Engineer: The target is a short-chain dehydrogenase from Haladaptatus sp. R4.

Target sequence: MEHLTRYWAVELAPEVRVNAVAPGPTATGALERAGLSEEQLERMQEQQTVPLGRSAEPEEIAEWIVRLADSCSDWVTGQVFPIDGGYNLIE

Starting binder: QNYYSNGYFFIFAQKKSDKADKIMKKVLKNLKDETGPPSNVKAFSNPNYIFKVFSLDSDKDMDEVLAAIEKILKQ

Structure prediction before any mutation:
């Protein structure tokens, strides 16, 4: 994934900037649509070890996506941003 | 596990210009030719920028994140 992000960033510069967000565990409705109970969902969240101690809300991921598209990020391209509460650090 | 996100959101962002839509069409065409149609592609804009968000290699439901983007842009 980092290779594709860098490739597209170079290929499409300067007109298009290309970045990526790699989210960690995020609270979505997908498990509820699969029929899991609220108790099962809470138990699964507690079994996930995230250094910041929780799943993200979808809004927290969306805010970073918008920030990377916006003018405050005009000097940012070719980067992958883990927005994951530290999840990938604890393998 | 279904309660997770291990996918990637790719953000292709460009300033609005008379070339912007043409450039973005070429990007999407090349992706379709090499990988097949990308899933969950969504386009967004604000007064100054156009951007597209999509995921490759993800089985995560993206709808709640995409809906949250729309709410942020309306603020």
């Amino acid at each position: 994934m980092e290779h594709l992000t860098r490739y597209w960033a170079v290929e499409l510069a300067p007109e298009v900037r290309v970045n990526a967000v790699a989210p960690g565990p995020t609270a979505t409705g997908a498990l509820e649509r699969a029929g899991l109970s609220e108790e099962q969902l809470e138990r699964m969240q507690e079994q996930q070890t995230v250094p910041l101690g929780r799943s993200a809300e979808p809004e927290e991921i969306a805010e970073w996506i918008v920030r990377l598209a916006d003018s405050c990020s005009d000097w940012v391209t070719g980067q992958v941003f883990p927005i994951d509460g530290g999840y990938n650090l604890i393998e | 596990q279904n309660y997770y996100s291990n996918g990637y959101f790719f953000i292709f962002a460009q300033k609005k210009s008379d070339k912007a839509d043409k450039i973005m069409k070429k990007v999407l065409k090349n992706l379709k030719d090499e990988t097949g149609p990308p899933s969950n592609v969504k386009a967004f804009s604000n007064p100054n920028y156009i951007f597209k968000v999509f995921s490759l290699d993800s089985d995560k439901d993206m709808d709640e994140v995409l809906a949250a983007i729309e709410k942020i842009l309306k603020q």

Analyst: All structures and outcomes here are computed, not measured.

Engineer: What does D57E+I72Y do to the binder?

Analyst: It is predicted to be neutral, so the starting design stays. In the binder's second helix, Ile72 lies against the target's Ala62, Glu63 and Val66; the bulkier tyrosine keeps Glu63 and Val66 but leaves Ala62. Binder loop position 57 has no lasting contact with either acidic side chain.

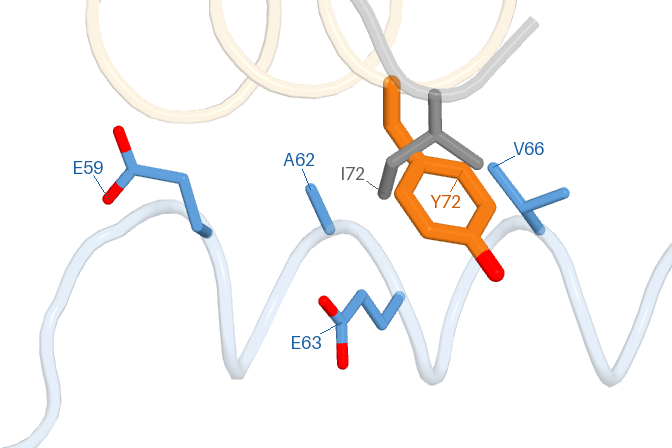
Close-up of I72Y by target Ala62, Glu63 and Val66, with the old side chain gray, the new one orange and target residues blue. These views use one predicted model apiece and draw its polar contacts as dashes; the description keeps to bonds found in a majority of the models.

Engineer: How about N2K+I11V+A13L+F51W?

Analyst: Computed binding is about level, and the candidate is dropped. The binder's first strand keeps its backbone hydrogen bonds to target Asn19 and Arg17. Its smaller Val11 gives up target Ala20 and Ala69, while its Leu13 reaches Leu68 and its Trp51 spreads over Ile65 and Val66, so gains may offset losses. Binder position 2 stays out of contact.

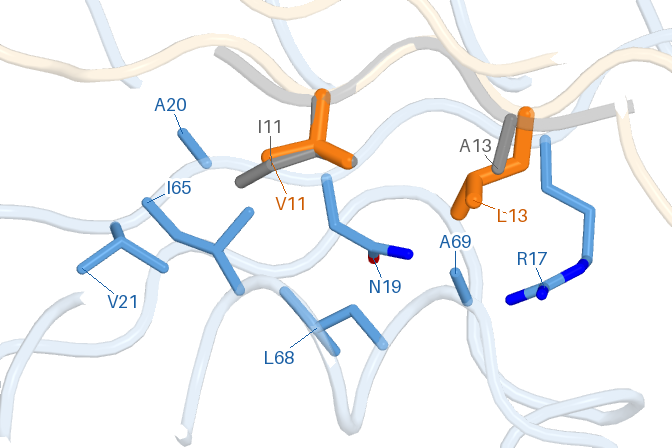
I11V and A13L near target Arg17, Asn19, Ile65 and Ala69.

Engineer: And D57W+L73V?

Analyst: The modelled interaction hardly changes, so neither is kept. Binder Trp57 finds the target's Met1, where aspartate had no partner, but shortening Leu73 in the second helix leaves it only grazing target Val66. One nonpolar contact seems to be traded for another.

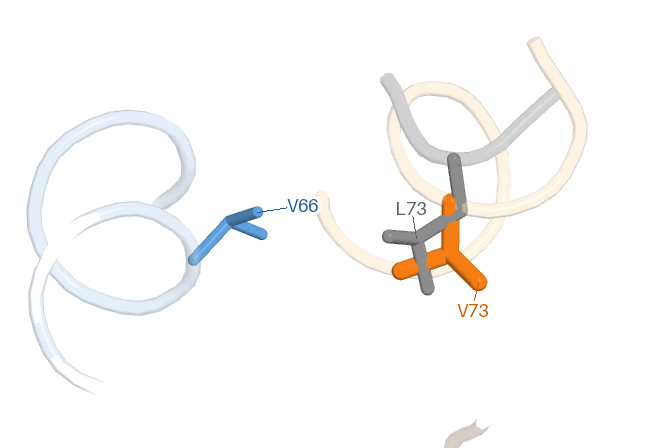
L73V beside target Val66.

Engineer: What comes of F9Y+F10L+L66M+E70F?

Analyst: Computed binding goes up, making this the best design so far. On the binder's first strand, Tyr9 retains phenylalanine's backbone pairing with target Val21 and its contacts with Pro23, Ile61 and Ile65. Binder position 10 shifts from target Met1, Trp8 and Ala20 to Leu4, Thr5 and Val18. Binder positions 66 and 70 stay off the target. The flexible leucine may fit better between the target's helix and strand, but no substitution can be credited alone.

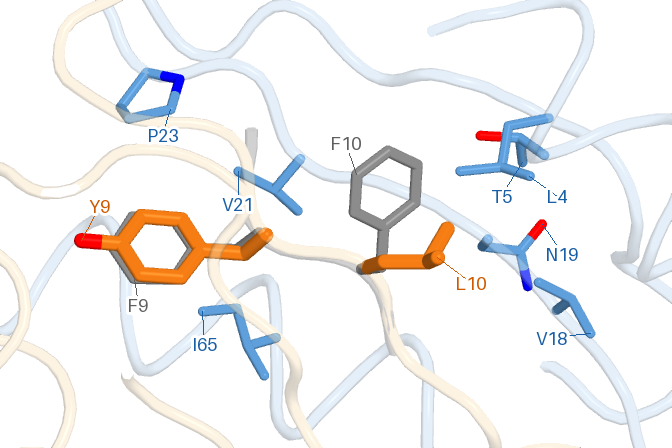
F9Y and F10L among target Leu4, Thr5, Val18, Val21, Pro23 and Ile65.

Engineer: Building on that, what about F51V+K74R?

Analyst: This is a better predicted binder, and both substitutions carry forward. In the binder's third strand, Val51 touches target Ala69 just as phenylalanine did, while position 74 has no lasting contact either way. Binder Phe44 now settles against target Ile65 and Ala69, perhaps using room freed by the smaller valine.

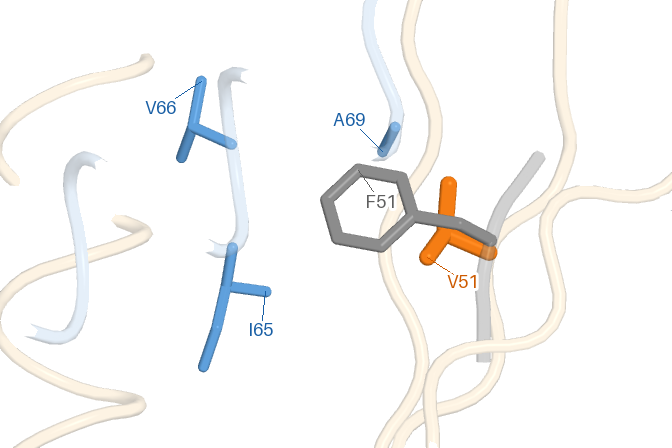
F51V near target Ile65, Val66 and Ala69.

Engineer: Does Y4P+E64A make a difference?

Analyst: Computed binding holds about steady, and the pair is set aside. Binder Pro4, in a loop, meets target Tyr87, whereas the tyrosine it replaces had no lasting partner. In the second helix, Ala64 keeps target Pro58 but loses Thr28, suggesting that glutamate's extra reach is dispensable here.

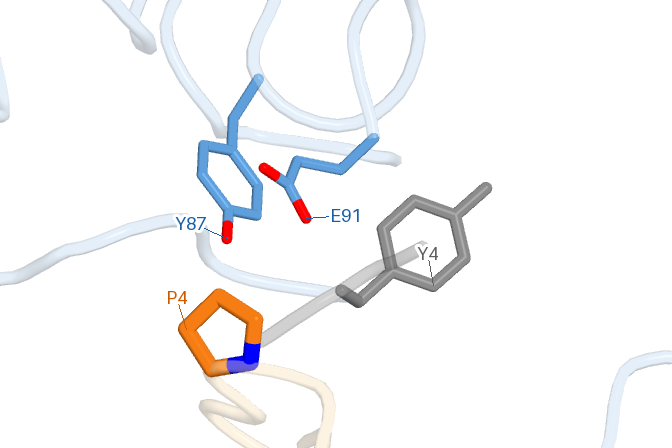
Y4P near target Tyr87 and Glu91, with the old binder laid onto the new pose.

Engineer: Where does A13M+M24I+Y49D+E64N land?

Analyst: Computed binding goes down sharply, so it is discarded. Binder Tyr49, in the third strand, hydrogen-bonds to target Arg17 and Asp74; aspartate loses both and may be repelled by Asp74. That is a plausible cause, though not isolated. Binder Met13 adds target Ala69, Ile24 keeps target Val16, and Asn64 bonds to the backbone of target Thr28.

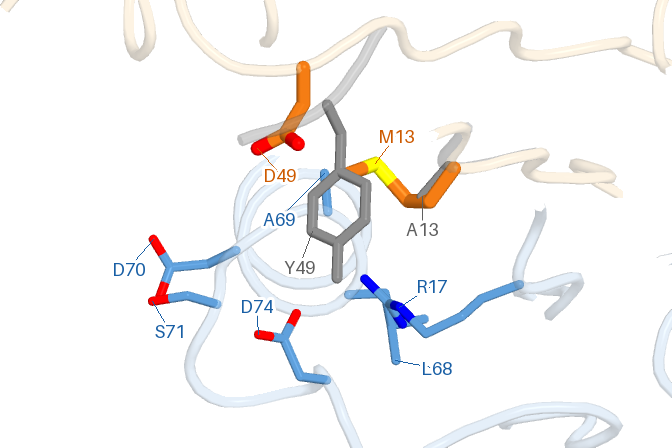
A13M and Y49D near target Arg17, Ala69 and Asp74.

Engineer: What does A13K do alone?

Analyst: It is predicted to weaken binding and is not kept. Binder Ala13 rests against target Arg17 and pairs with its backbone. Lysine preserves this and adds a salt bridge to target Asp74 and a hydrogen bond to Ala69's backbone, but puts positive charge near Arg17. That repulsion, or the contacts lost by binder Tyr9, Ile11 and Gln14, may outweigh the gains.

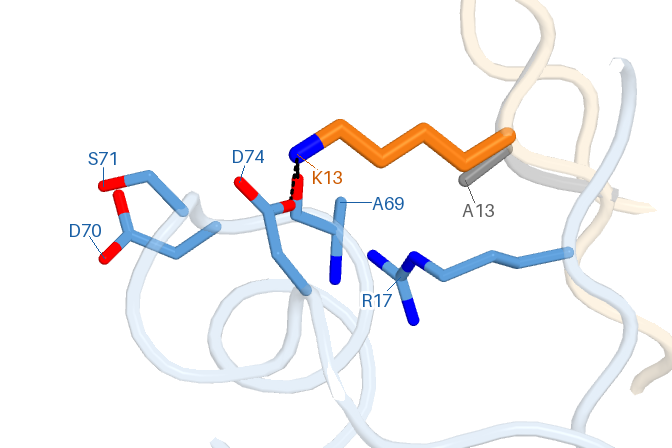
A13K among target Arg17, Ala69 and Asp74.

Engineer: And L10M+F44I?

Analyst: The modelled interaction gets much weaker, so both are dropped. Binder Met10 leaves target Trp8 for Leu4 and Val18, keeping Thr5. In the second strand, Ile44 loses the ring's hold on target Ile65 and Ala69, and binder Asn46 and Tyr49 lose hydrogen bonds to Ala69 and Arg17. Either substitution could be responsible.

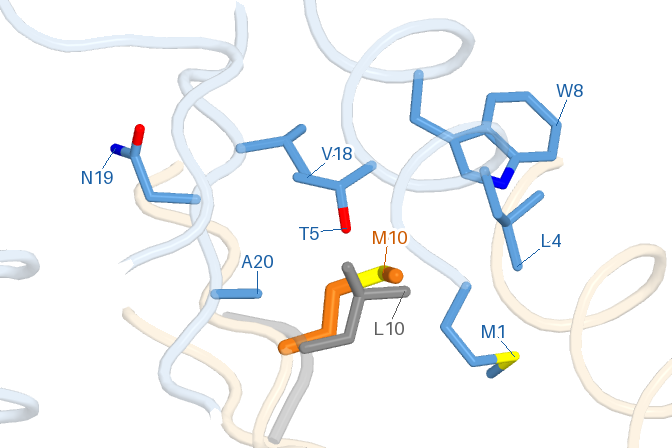
L10M near target Leu4, Thr5, Trp8 and Val18.

Engineer: What happens with A13G?

Analyst: It is predicted to be deleterious, and alanine stays. Glycine still pairs with the backbone of target Arg17 but has no side chain to rest against it, and binder Tyr49 loses its hydrogen bond to that arginine. Glycine's flexibility may also loosen the strand.

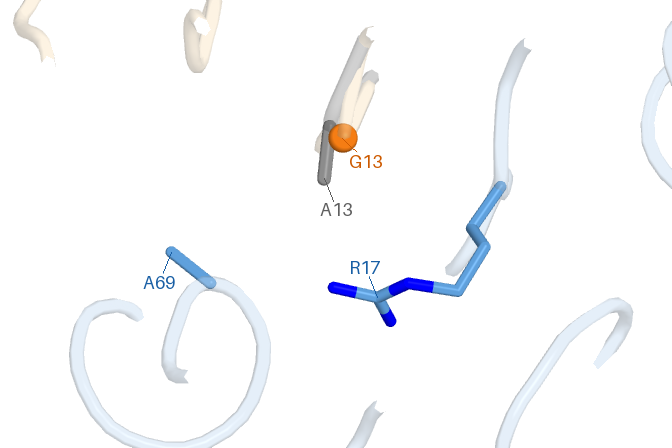
A13G beside target Arg17 and Ala69.

Engineer: How does Y3S+Y9F+A13K+V27A fare?

Analyst: It is a poorer predicted binder and is left behind. Binder Phe9 loses target Ile61, Ala27 in the first helix loses target Trp8, and position 3 has no lasting contact either way. Binder Lys13 again bridges to target Asp74, now without the close approach of like charges, so repulsion from Arg17 is unlikely to be the whole story.

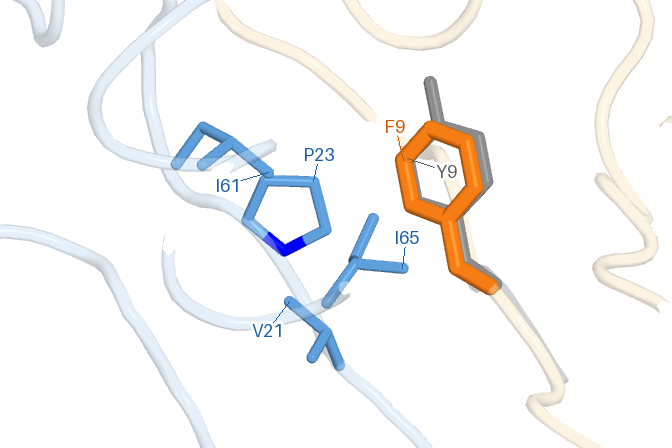
Y9F near target Val21, Pro23, Ile61 and Ile65.

Engineer: What about A67L?

Analyst: It is predicted to strengthen binding and gives the best design so far. Neither alanine nor leucine at this position in the binder's second helix has a lasting target contact, so the effect appears indirect. Elsewhere, binder Ile11 gains target Leu68, Glu34 gains Trp8 and Thr35 gains Met1, while other contacts fade. The contacts do not establish why it helps.

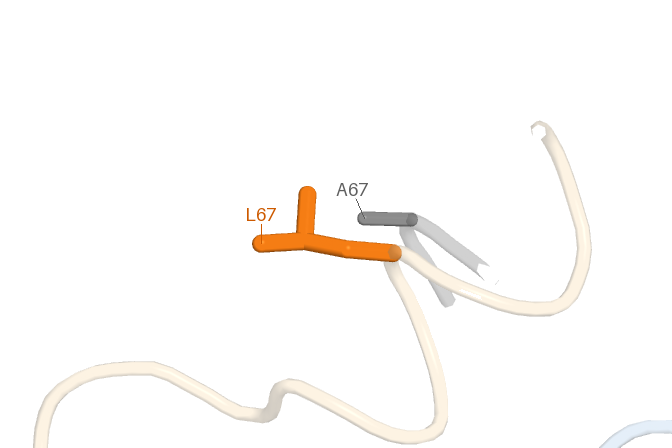
A67L, with no target residue close enough to be drawn.

Engineer: With Leu67 in place, what does Y3V+N6L+I11H+N46L do?

Analyst: It is predicted to be strongly deleterious and is rejected. No reliable binding arrangement emerges, so only the old contacts offer clues. Binder Ile11 sat against target Asn19, Ala20, Ile65 and Leu68, a largely nonpolar pocket that may suit histidine poorly. Binder Asn46 bonded to the backbone of target Ala69, which a leucine side chain cannot do. In the binder's loop, Asn6 touched target Pro23 and Gly24, while Tyr3 had no partner.

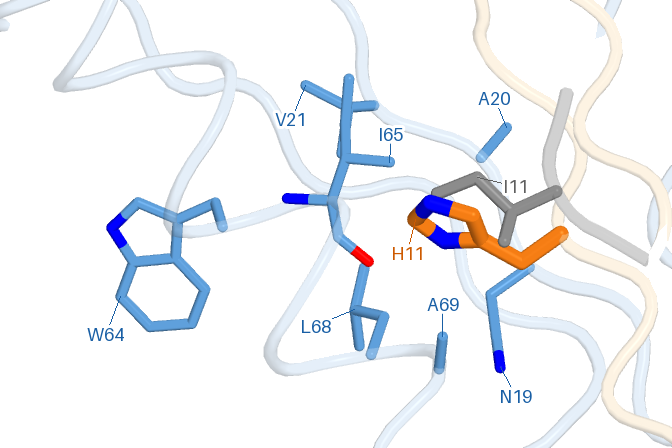
I11H near target Asn19, Ala20, Ile65 and Leu68.

Engineer: And F12Y+A20G+K60L+V65A?

Analyst: Computed binding goes down steeply, so nothing is adopted. Binder Tyr12 keeps phenylalanine's contacts with target Trp8, Leu12, Val16 and Val18, but brings a hydroxyl to a greasy patch. Binder Ala65 loses valine's contacts with target Pro58, Ile61 and Ala62. Binder Gly20 only brushes target Glu15 and may destabilize the first helix, while position 60 stays out of contact.

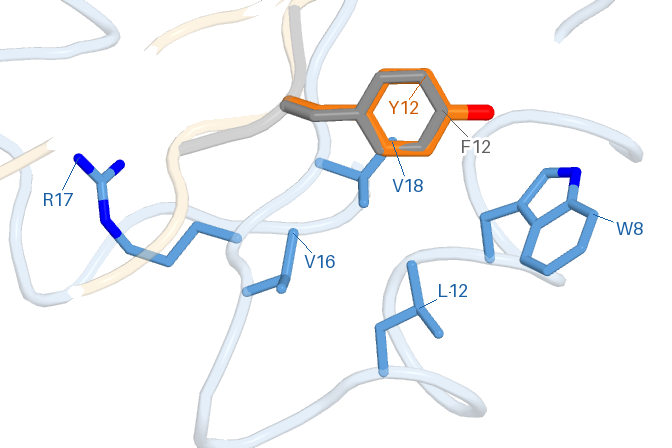
F12Y among target Trp8, Leu12, Val16 and Val18.

Engineer: What about F12H+A20G+D61T+V65L?

Analyst: This is a far poorer predicted binder, also dropped. The binder's smaller, more polar His12 loses target Leu12, and its Gly20 loses Glu15. Binder Leu65 trades target Pro58 for Ile65, and Thr61 picks up target Thr28. This candidate and the previous one share A20G and alter positions 12 and 65, so those effects cannot be separated.

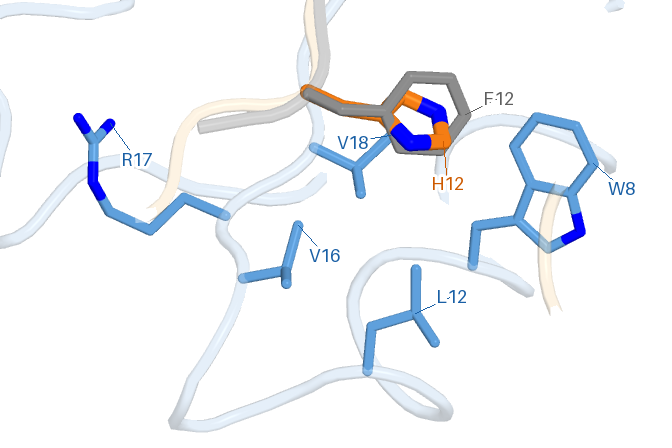
F12H among target Trp8, Leu12, Val16 and Val18.

Engineer: How does L31F+F44Q+L56N+I72V turn out?

Analyst: It is predicted to weaken binding greatly and is discarded. Each substitution thins a nonpolar contact. Binder Phe31 only skims target Trp8, the polar Gln44 and Asn56 let go of target Ala69 and Met1 respectively, and the shorter Val72 no longer reaches target Ala62. The losses probably add up.

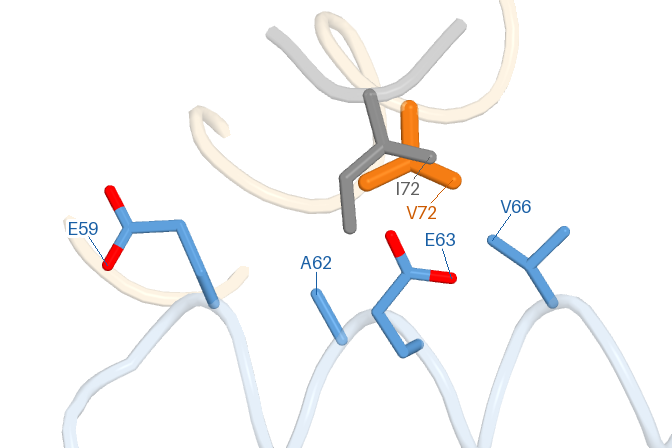
I72V near target Ala62, Glu63 and Val66.

Engineer: What do the larger side chains of Q14W+I69F do?

Analyst: The modelled interaction gets far weaker, so neither stays. Binder Trp14 touches only target Val16, as glutamine did. In the second helix, Phe69 keeps target Ile65 but swaps Ala62 for Val66, and the binder's early loop loses contacts with target Met1 and Gly24. Extra bulk may shift the fit, though the contacts explain little of so large a drop.

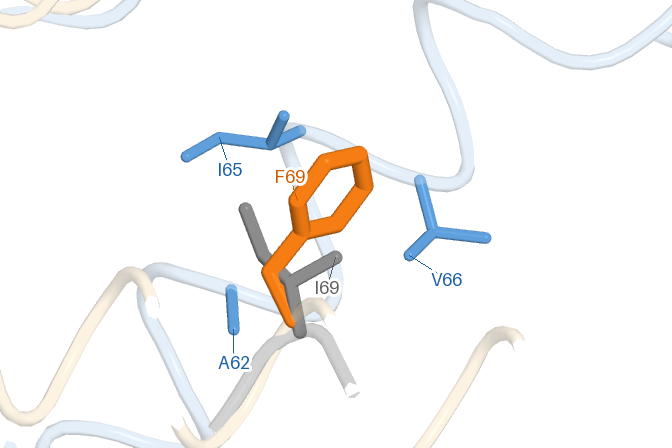
I69F near target Ala62, Ile65 and Val66.

Engineer: And N46P+I72M?

Analyst: Computed binding goes down a long way, and the pair is rejected. Binder Met72 keeps isoleucine's contacts and adds target Glu59. Proline at binder position 46, however, cannot donate asparagine's hydrogen bond to the backbone of target Ala69 and may distort the second strand. It is the likelier cause, though not tested alone.

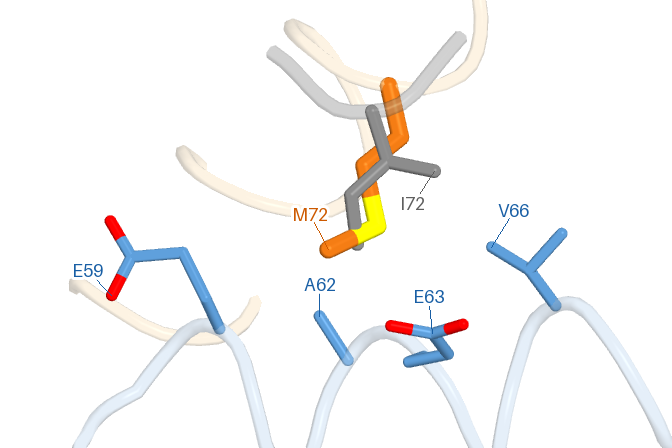
I72M near target Glu59, Ala62, Glu63 and Val66.

Engineer: What does I11V+A13P do?

Analyst: It is predicted to be highly deleterious and is not kept. Both binder positions lose their backbone hydrogen bonds, to target Asn19 and Arg17, and now only graze the target. Val11 preserved that pairing in an earlier candidate, which points to proline: it lacks the amide hydrogen that strand pairing uses.

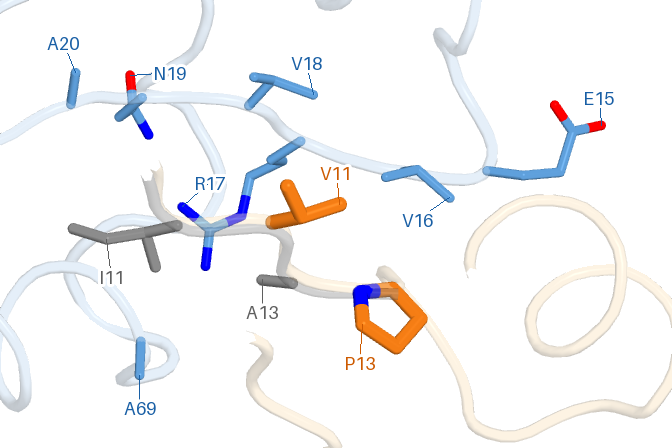
I11V and A13P near target Val16, Arg17, Val18 and Asn19.

Engineer: Which design comes out best overall?

Analyst: The one carrying F9Y+F10L+F51V+L66M+A67L+E70F+K74R, a far better predicted binder than the start, with a confidently modelled interface.

Its sequence: QNYYSNGYYLIFAQKKSDKADKIMKKVLKNLKDETGPPSNVKAFSNPNYIVKVFSLDSDKDMDEVMLAIFKILRQ

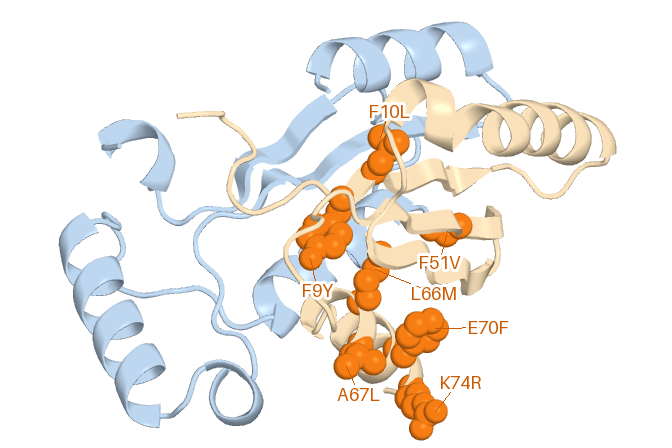
The whole final complex, with the target pale blue, the binder pale orange and side chains that differ from the start as orange spheres.

Engineer: So what does this target want from a binder?

Analyst: The predictions favor a strand whose positions 9, 11 and 13 pair with the backbone of target Val21, Asn19 and Arg17. Along it, they favor an aromatic at 9 against target Pro23 and Ile61, leucine at 10 by Trp8, a branched nonpolar residue at 11 against Ile65, phenylalanine at 12 over Trp8, Leu12 and Val16, and alanine at 13.

Around target Ala69, they favor binder Phe44, a compact Val51 and the hydrogen-bonding Asn46, with Tyr49 reaching target Arg17 and Asp74. Binder Val65, Ile69 and Ile72 supply nonpolar cover for the target helix around Ala62, and Leu67 seems to help indirectly.

They disfavor lysine or glycine at binder position 13. Less certainly, since these came in combinations, they disfavor proline in the strands, polar residues on the nonpolar patches, and losing the side chains of Phe44, Asn46 or Tyr49.